Engineer: The target is histone deacetylase complex subunit SAP18 from Chlorella: MGPPLDPPDRLRSGVVAVVKEPAIDREKVCPLLLRVFPRLGAHHQLEDFARRGDEPKDEVQIYTWMDATLRELCDLVKEVQPAARRPMARLSFAFVYPDRRGKNVMRQVGLVHSTRLGEDDSKSLKQLNFQTGDFLSVAIY

The starting nanobody, numbered sequentially along its chain, is: DVQLQASGGGSVQAGGSLRLSCVASQNIPIFKLAGWYRQVPGSQRERVALIYLERTDYAGSVEGRFTISRDNAKNSIYLQMNNLKPEDSAVYYCRAMSGGSYWGQGTQVTVSS

In silico complex, binder last:
Amino acid sequence: MGPPLDPPDRLRSGVVAVVKEPAIDREKVCPLLLRVFPRLGAHHQLEDFARRGDEPKDEVQIYTWMDATLRELCDLVKEVQPAARRPMARLSFAFVYPDRRGKNVMRQVGLVHSTRLGEDDSKSLKQLNFQTGDFLSVAIY
Amino acid sequence: DVQLQASGGGSVQAGGSLRLSCVASQNIPIFKLAGWYRQVPGSQRERVALIYLERTDYAGSVEGRFTISRDNAKNSIYLQMNNLKPEDSAVYYCRAMSGGSYWGQGTQVTVSS
């Protein structure tokens, strides 16, 4: 039978397969390199990513896995960015990647509070459809 | 079809205590990020407490009086409500936010003065 007309949840163990996160064995799977571009007060402009090799100089490189959540990424950013440790700071996460025509687009994927819990906290890179090679833009407010 | 079943509501006099429970119908760990919300008729549903891994977060109006907890073995979350006040009267809803957003049907809490 061809592709389903109604693509159901992937998990079929007799339960509604609403949770789609496959387990990642971090002891066996090599981490991916995440190129992070933090900025105070706003995301970097798309033009800042237009030329290969001329990306913003304030890049932070993080090694992580596809099951990393936005809360986990927030905690990692806080280790290297003092502004993100402010109690009322908020981190806006966005992916930067080329569309089918090769033109960069920015897709905001969530907002995480530095110290308070939030509804985006458990969203993972895999759930957000992060692709190897995407840039992670982080606006710190 | 994951169903969240909230229970433990009821009537109590001010100063009293209640414990709310919320259990998922299937033994799936959907409570990684979860919480309790409440709603008074005619108002927006408001967040009361969240739990994410070992971290908790509370609305200021309930801080120090309410405690959220999770029991992964029972696929459940709880809300211990102490020193209840009439303004805590509301329908309380549990919510699981891992991989999606799932709501329980609500349980009524009524606090009389």

Analyst: The structures and binding effects, however plausible, are computed predictions and not measurements.

Engineer: The first step changes binder isoleucine 28 to leucine. Does that improve predicted binding?

Analyst: Yes, it is an improvement and becomes the baseline. Neither side chain at this CDR1 position holds a steady contact with the target, so the effect seems indirect. The pose shifts, binder Tyr52 settles against target Asp121, and binder Ser98 gains a hydrogen bond to target Gln127.

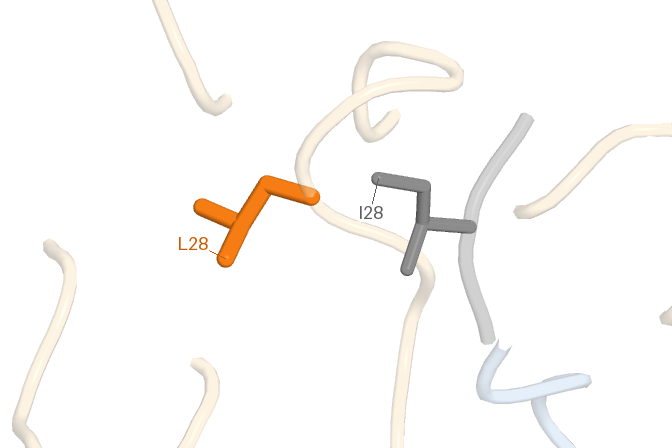
Isoleucine 28 (gray) to leucine (orange), with the old binder overlaid on the new pose and no target residue (blue in other close-ups) near enough to draw. Here and below, any dashes link polar atoms that lie close in one sampled model; the description keeps to bonds found in a majority of the models.

Engineer: Is predicted binding worse with leucine 33 to aspartate, arginine 55 to serine and serine 98 to threonine together?

Analyst: Yes, far worse, with no reliable pose. In the baseline, binder Leu33 rests against target Glu119 and Ser122, binder Arg55 forms a salt bridge with target Asp75, and binder Ser98 bonds to target Gln127. No single substitution can be blamed.

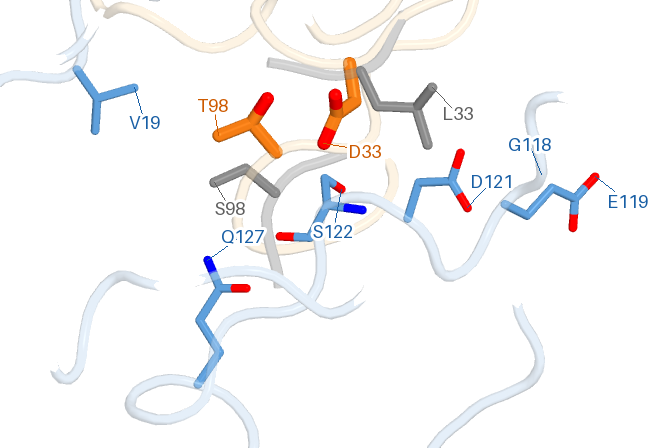
Leucine 33 to aspartate and serine 98 to threonine on the earlier pose, with target Glu119, Asp121, Ser122 and Gln127.

Engineer: Does leucine 33 to histidine alone enhance predicted affinity?

Analyst: No, it is greatly diminished, and the binder cannot be placed with confidence. With CDR1 as it stands, a polar ring may be unable to reproduce leucine's fit against target Glu119 and Ser122.

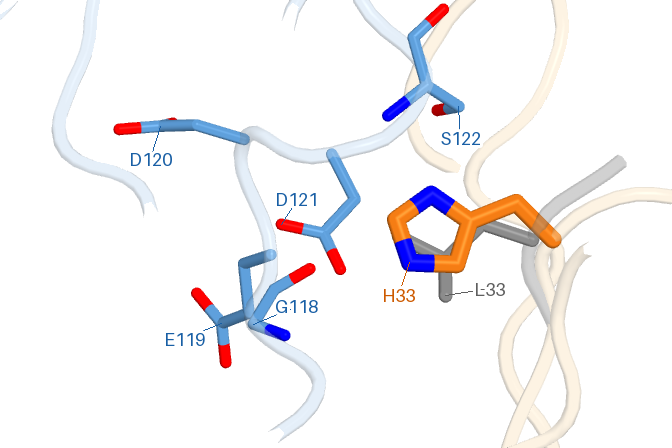
Leucine 33 to histidine on the earlier pose, with target Gly118 through Ser122.

Engineer: Do lysine 32 to threonine, aspartate 57 to isoleucine and methionine 97 to histidine improve modelled binding?

Analyst: No, they bring a large regression and an uncertain pose. Binder Lys32 only grazes the target, but binder Asp57 pairs with target Arg116, and binder Met97 lies against target Glu119. Any of these substitutions could be responsible.

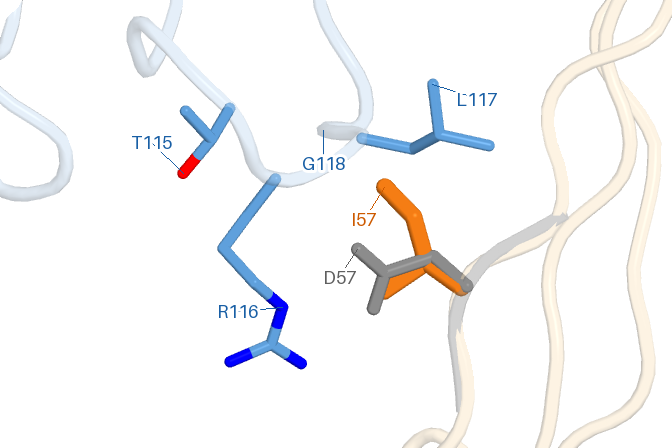
Aspartate 57 to isoleucine on the earlier pose, with target Thr115 through Gly118.

Engineer: Is aspartate 57 to leucine, by itself, expected to bind worse?

Analyst: Yes, much worse, and no dependable pose emerges. This CDR2 aspartate makes a salt bridge with target Arg116 and a hydrogen bond to the backbone of target Leu117. Leucine has a similar shape but can form neither, which probably explains the loss.

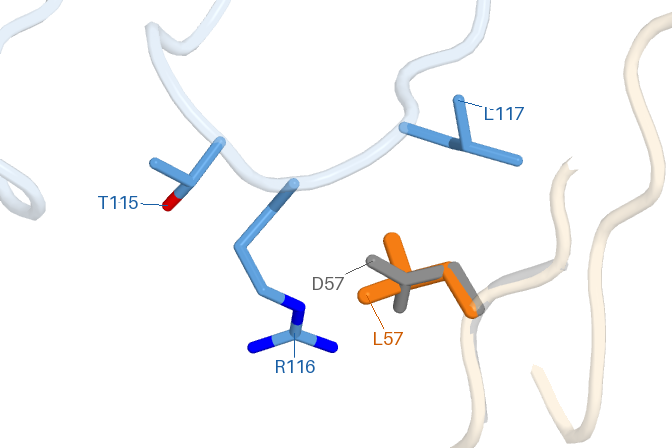
Aspartate 57 to leucine on the earlier pose, with target Thr115, Arg116 and Leu117.

Engineer: Does methionine 97 to isoleucine enhance computed affinity?

Analyst: Yes, it is enhanced, and Ile97 joins Leu28 in the baseline. The pose shifts, and this CDR3 residue keeps its backbone hydrogen bond to target Ser122 while losing its packing against target Glu119. Those contacts do not explain the gain.

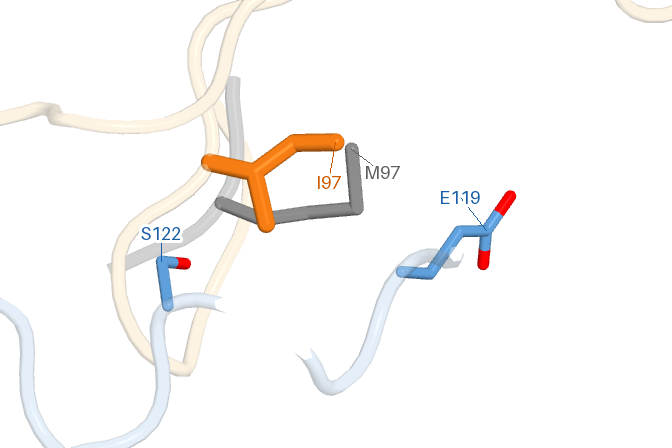
Methionine 97 to isoleucine, with target Glu119 and Ser122.

Engineer: Is serine 98 to asparagine a predicted improvement?

Analyst: No, it is neither better nor worse, so the baseline keeps serine. The pose shifts, and the hydrogen bond to target Gln127 gives way to a glancing contact, suggesting that this bond is dispensable.

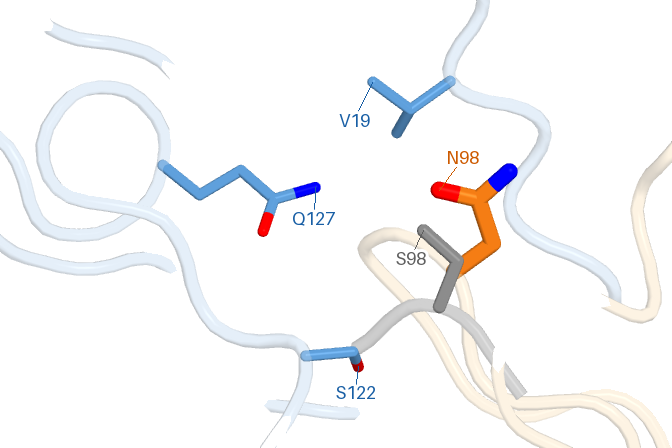
Serine 98 to asparagine, with target Val19, Ser122 and Gln127.

Engineer: Is modelled binding worse with leucine 33 to histidine, isoleucine 97 to methionine and serine 98 to asparagine?

Analyst: Yes, far worse, without a trustworthy pose. The replaced residues contact target Glu119, Ser122 and Gln127. This amounts to the earlier histidine variant plus Asn98, so asparagine does not rescue it.

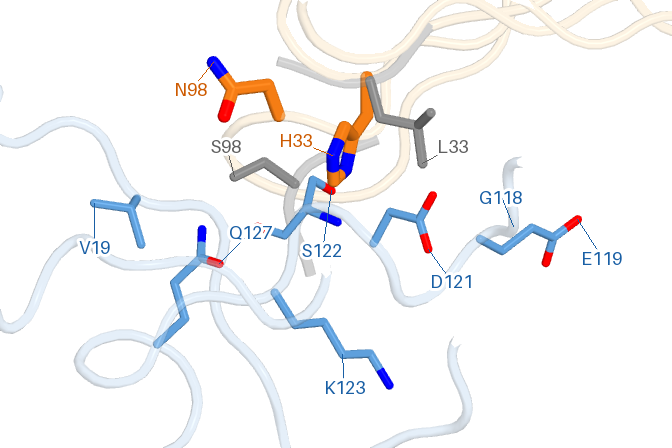
Leucine 33 to histidine and serine 98 to asparagine on the earlier pose, with target Glu119, Ser122 and Gln127.

Engineer: Does leucine 33 to histidine enhance predicted affinity when binder Ile97 stays?

Analyst: No, it is again sharply diminished, and the pose is unresolved. Isoleucine at 97 apparently cannot compensate for disturbing the leucine that sits against target Glu119 and Ser122.

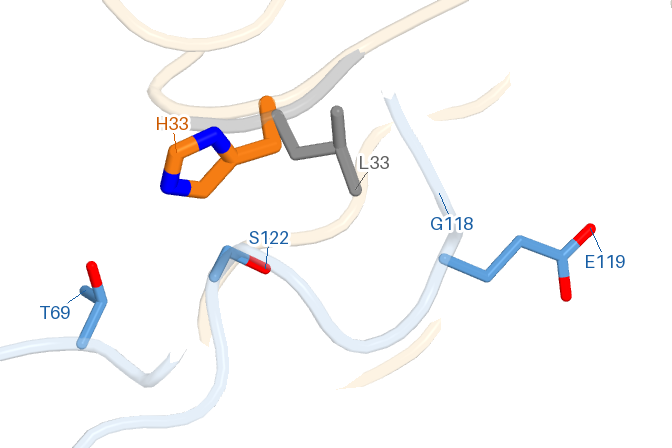
Leucine 33 to histidine on the earlier pose, with target Thr69, Gly118, Glu119 and Ser122.

Engineer: Does leucine 50 to valine improve computed binding?

Analyst: No, it is a large regression, leaving no credible pose. This CDR2 leucine lies against target Leu117 and Gly118. Valine is also hydrophobic, but it is shorter and may not reach them.

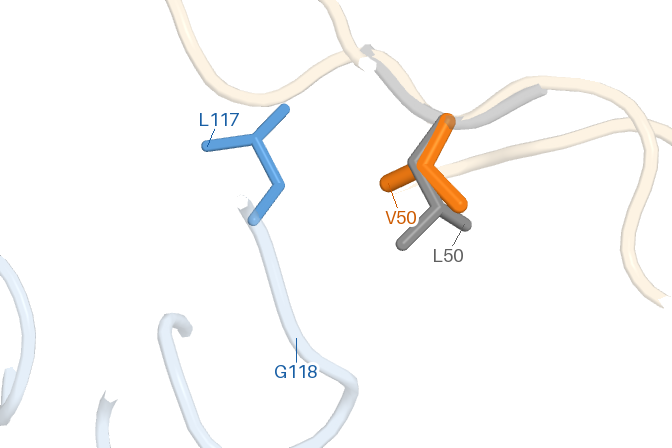
Leucine 50 to valine on the earlier pose, with target Leu117 and Gly118.

Engineer: Is lysine 32 to leucine predicted to bind worse than the baseline?

Analyst: Yes, far worse, and its placement is uncertain. This CDR1 lysine only brushes target Asp67, Thr69 and Ser122, so direct contacts do not account for the loss. Its charge or polarity may matter.

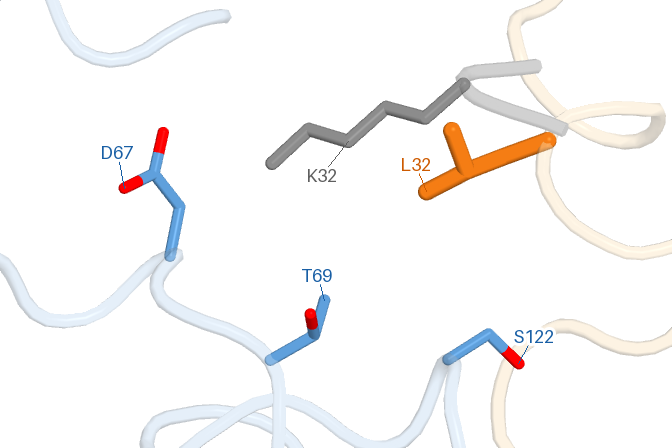
Lysine 32 to leucine, with target Asp67, Thr69 and Ser122.

Engineer: Does serine 98 to tryptophan enhance expected affinity?

Analyst: No, it is greatly diminished, with no reliable pose. Asparagine gives up the hydrogen bond to target Gln127 at no evident cost, so tryptophan's bulk is the likelier problem.

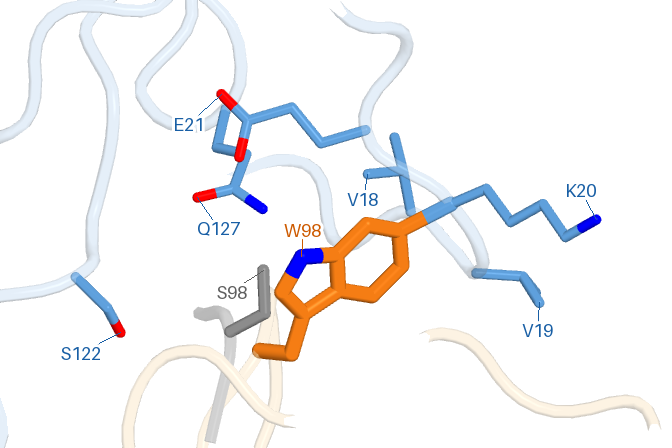
Serine 98 to tryptophan, with target Val18 through Glu21, Ser122 and Gln127.

Engineer: Is leucine 33 to isoleucine an improvement in modelled binding?

Analyst: No, it is a large regression, and the pose is in doubt. Isoleucine matches leucine in size and hydrophobicity but branches nearer the backbone, so shape seems to matter beside target Glu119 and Ser122.

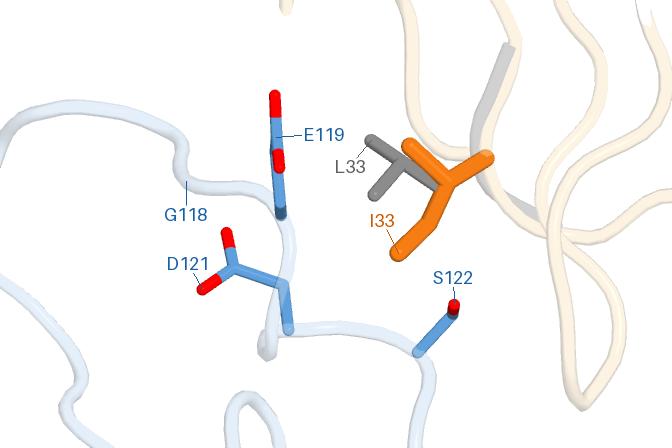
Leucine 33 to isoleucine on the earlier pose, with target Gly118, Glu119, Asp121 and Ser122.

Engineer: Is aspartate 57 to alanine expected to bind worse?

Analyst: Yes, much worse, with no convincing placement. Alanine removes the carboxylate that engages target Arg116 and the Leu117 backbone. A small side chain fails just as leucine does, which points to lost polar interactions more than crowding.

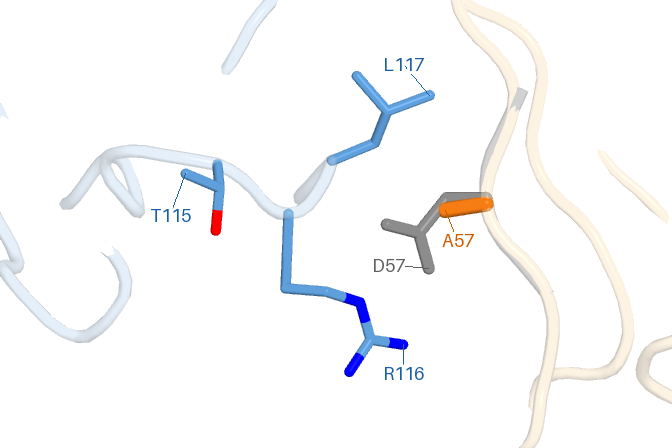
Aspartate 57 to alanine on the earlier pose, with target Thr115, Arg116 and Leu117.

Engineer: Does arginine 95 to asparagine enhance predicted affinity?

Analyst: No, it falls steeply, and no pose is well supported. This CDR3 arginine forms a salt bridge with target Glu119, which a shorter, neutral asparagine presumably cannot replace.

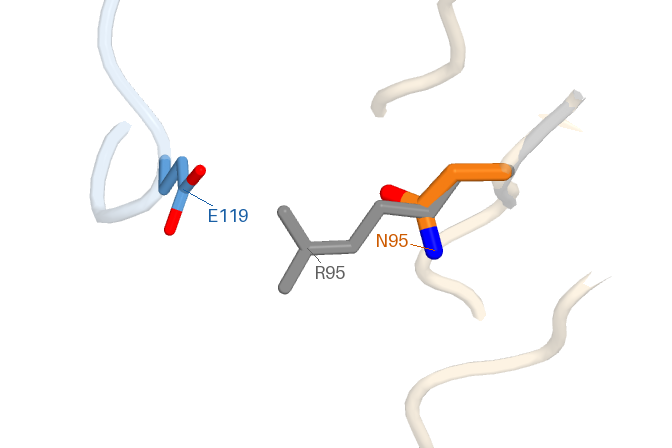
Arginine 95 to asparagine on the earlier pose, with target Glu119.

Engineer: This step combines proline 29 to serine, leucine 33 to histidine and isoleucine 97 to methionine. Does predicted binding improve?

Analyst: Yes, it improves, and all three enter the baseline. In a shifted pose, binder His33 hydrogen-bonds to target Thr69 and nestles against target Arg71, Asp121 and Ser122. Binder Met97 now rests on that serine, while binder Gly99 bonds to it backbone to backbone. Binder Tyr37 gains packing against target Glu119.

In exchange, binder Tyr52 loses its contacts with target Thr69 and Asp121, binder Arg47 loses a bond to the backbone of target Leu117, and binder Arg55 nears the like charge of target Lys78.

Binder Ser29 makes no steady contact, yet it is the only difference from the histidine variant in the third step. Replacing the rigid proline may free CDR1 to seat the histidine.

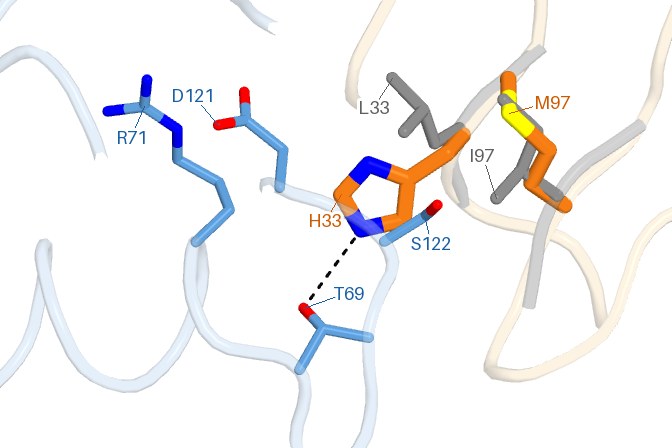
Leucine 33 to histidine and isoleucine 97 to methionine, with the old binder overlaid on the new pose beside target Thr69, Arg71, Asp121 and Ser122.

Engineer: Is tyrosine 58 to asparagine predicted to bind worse?

Analyst: No, it is better and becomes the baseline. The tyrosine only skims target Arg116, whereas asparagine, after a pose shift, hydrogen-bonds to it. That bond comes from the binder's backbone, so the smaller side chain probably helps by letting CDR2 settle differently.

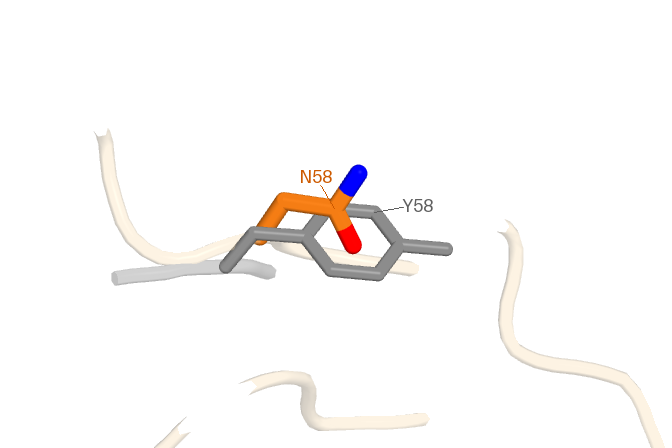
Tyrosine 58 to asparagine, with no target residue near enough to draw.

Engineer: Does aspartate 57 to methionine enhance computed affinity?

Analyst: No, it is greatly diminished, with no dependable pose. Methionine is flexible but uncharged, so the likely cause is again the loss of the carboxylate's bonds to target Arg116 and Leu117.

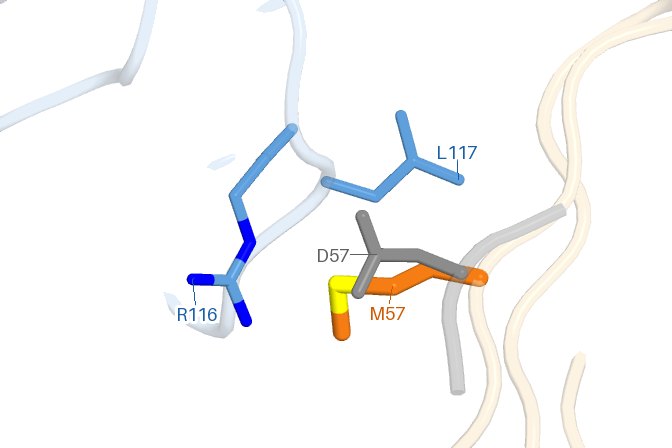
Aspartate 57 to methionine, with target Arg116 and Leu117.

Engineer: Which design is best overall?

Analyst: It carries isoleucine 28 to leucine, proline 29 to serine, leucine 33 to histidine and tyrosine 58 to asparagine. It is predicted to bind far better than the start, with a confidently modelled interface: DVQLQASGGGSVQAGGSLRLSCVASQNLSIFKHAGWYRQVPGSQRERVALIYLERTDNAGSVEGRFTISRDNAKNSIYLQMNNLKPEDSAVYYCRAMSGGSYWGQGTQVTVSS

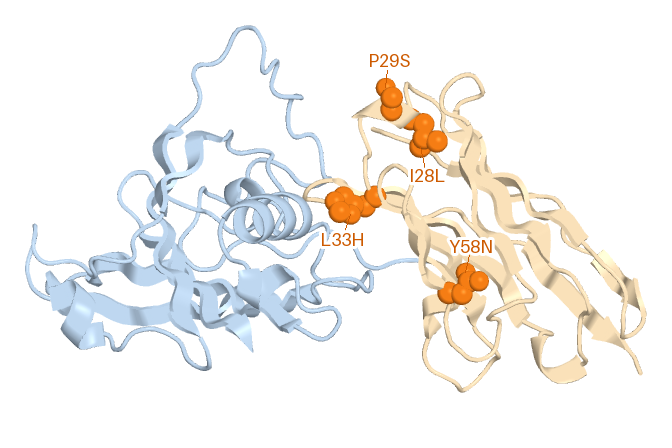
The final complex, with the target pale blue, the binder pale orange and side chains that differ from the start as orange spheres.

Engineer: What does this target want from a binder?

Analyst: The predictions favor complementary charge and close packing along the target loop from Arg116 to Ser122. On the binder, that means aspartate at 57 for target Arg116, leucine at 50 against target Leu117 and Gly118, and arginine at 95 for target Glu119. Framework Tyr37 and Arg47 also engage that glutamate, though neither is varied. Along the neighboring target helix, binder Lys32 pairs with target Glu72, binder Arg55 pairs with target Asp75, and binder Tyr52 lies against target Arg71.

They also favor binder Leu28 and Asn58, probably for positioning, and His33 when Ser29 accompanies it. With Pro29, only leucine holds up among the residues tried at 33. Binder position 97 accommodates methionine or isoleucine, and 98 accommodates serine or asparagine.

The predictions argue against nonpolar side chains at binder position 57, leucine at 32, valine at 50, asparagine at 95 and tryptophan at 98. A substitution that fares badly alone may still be favored once its loop changes.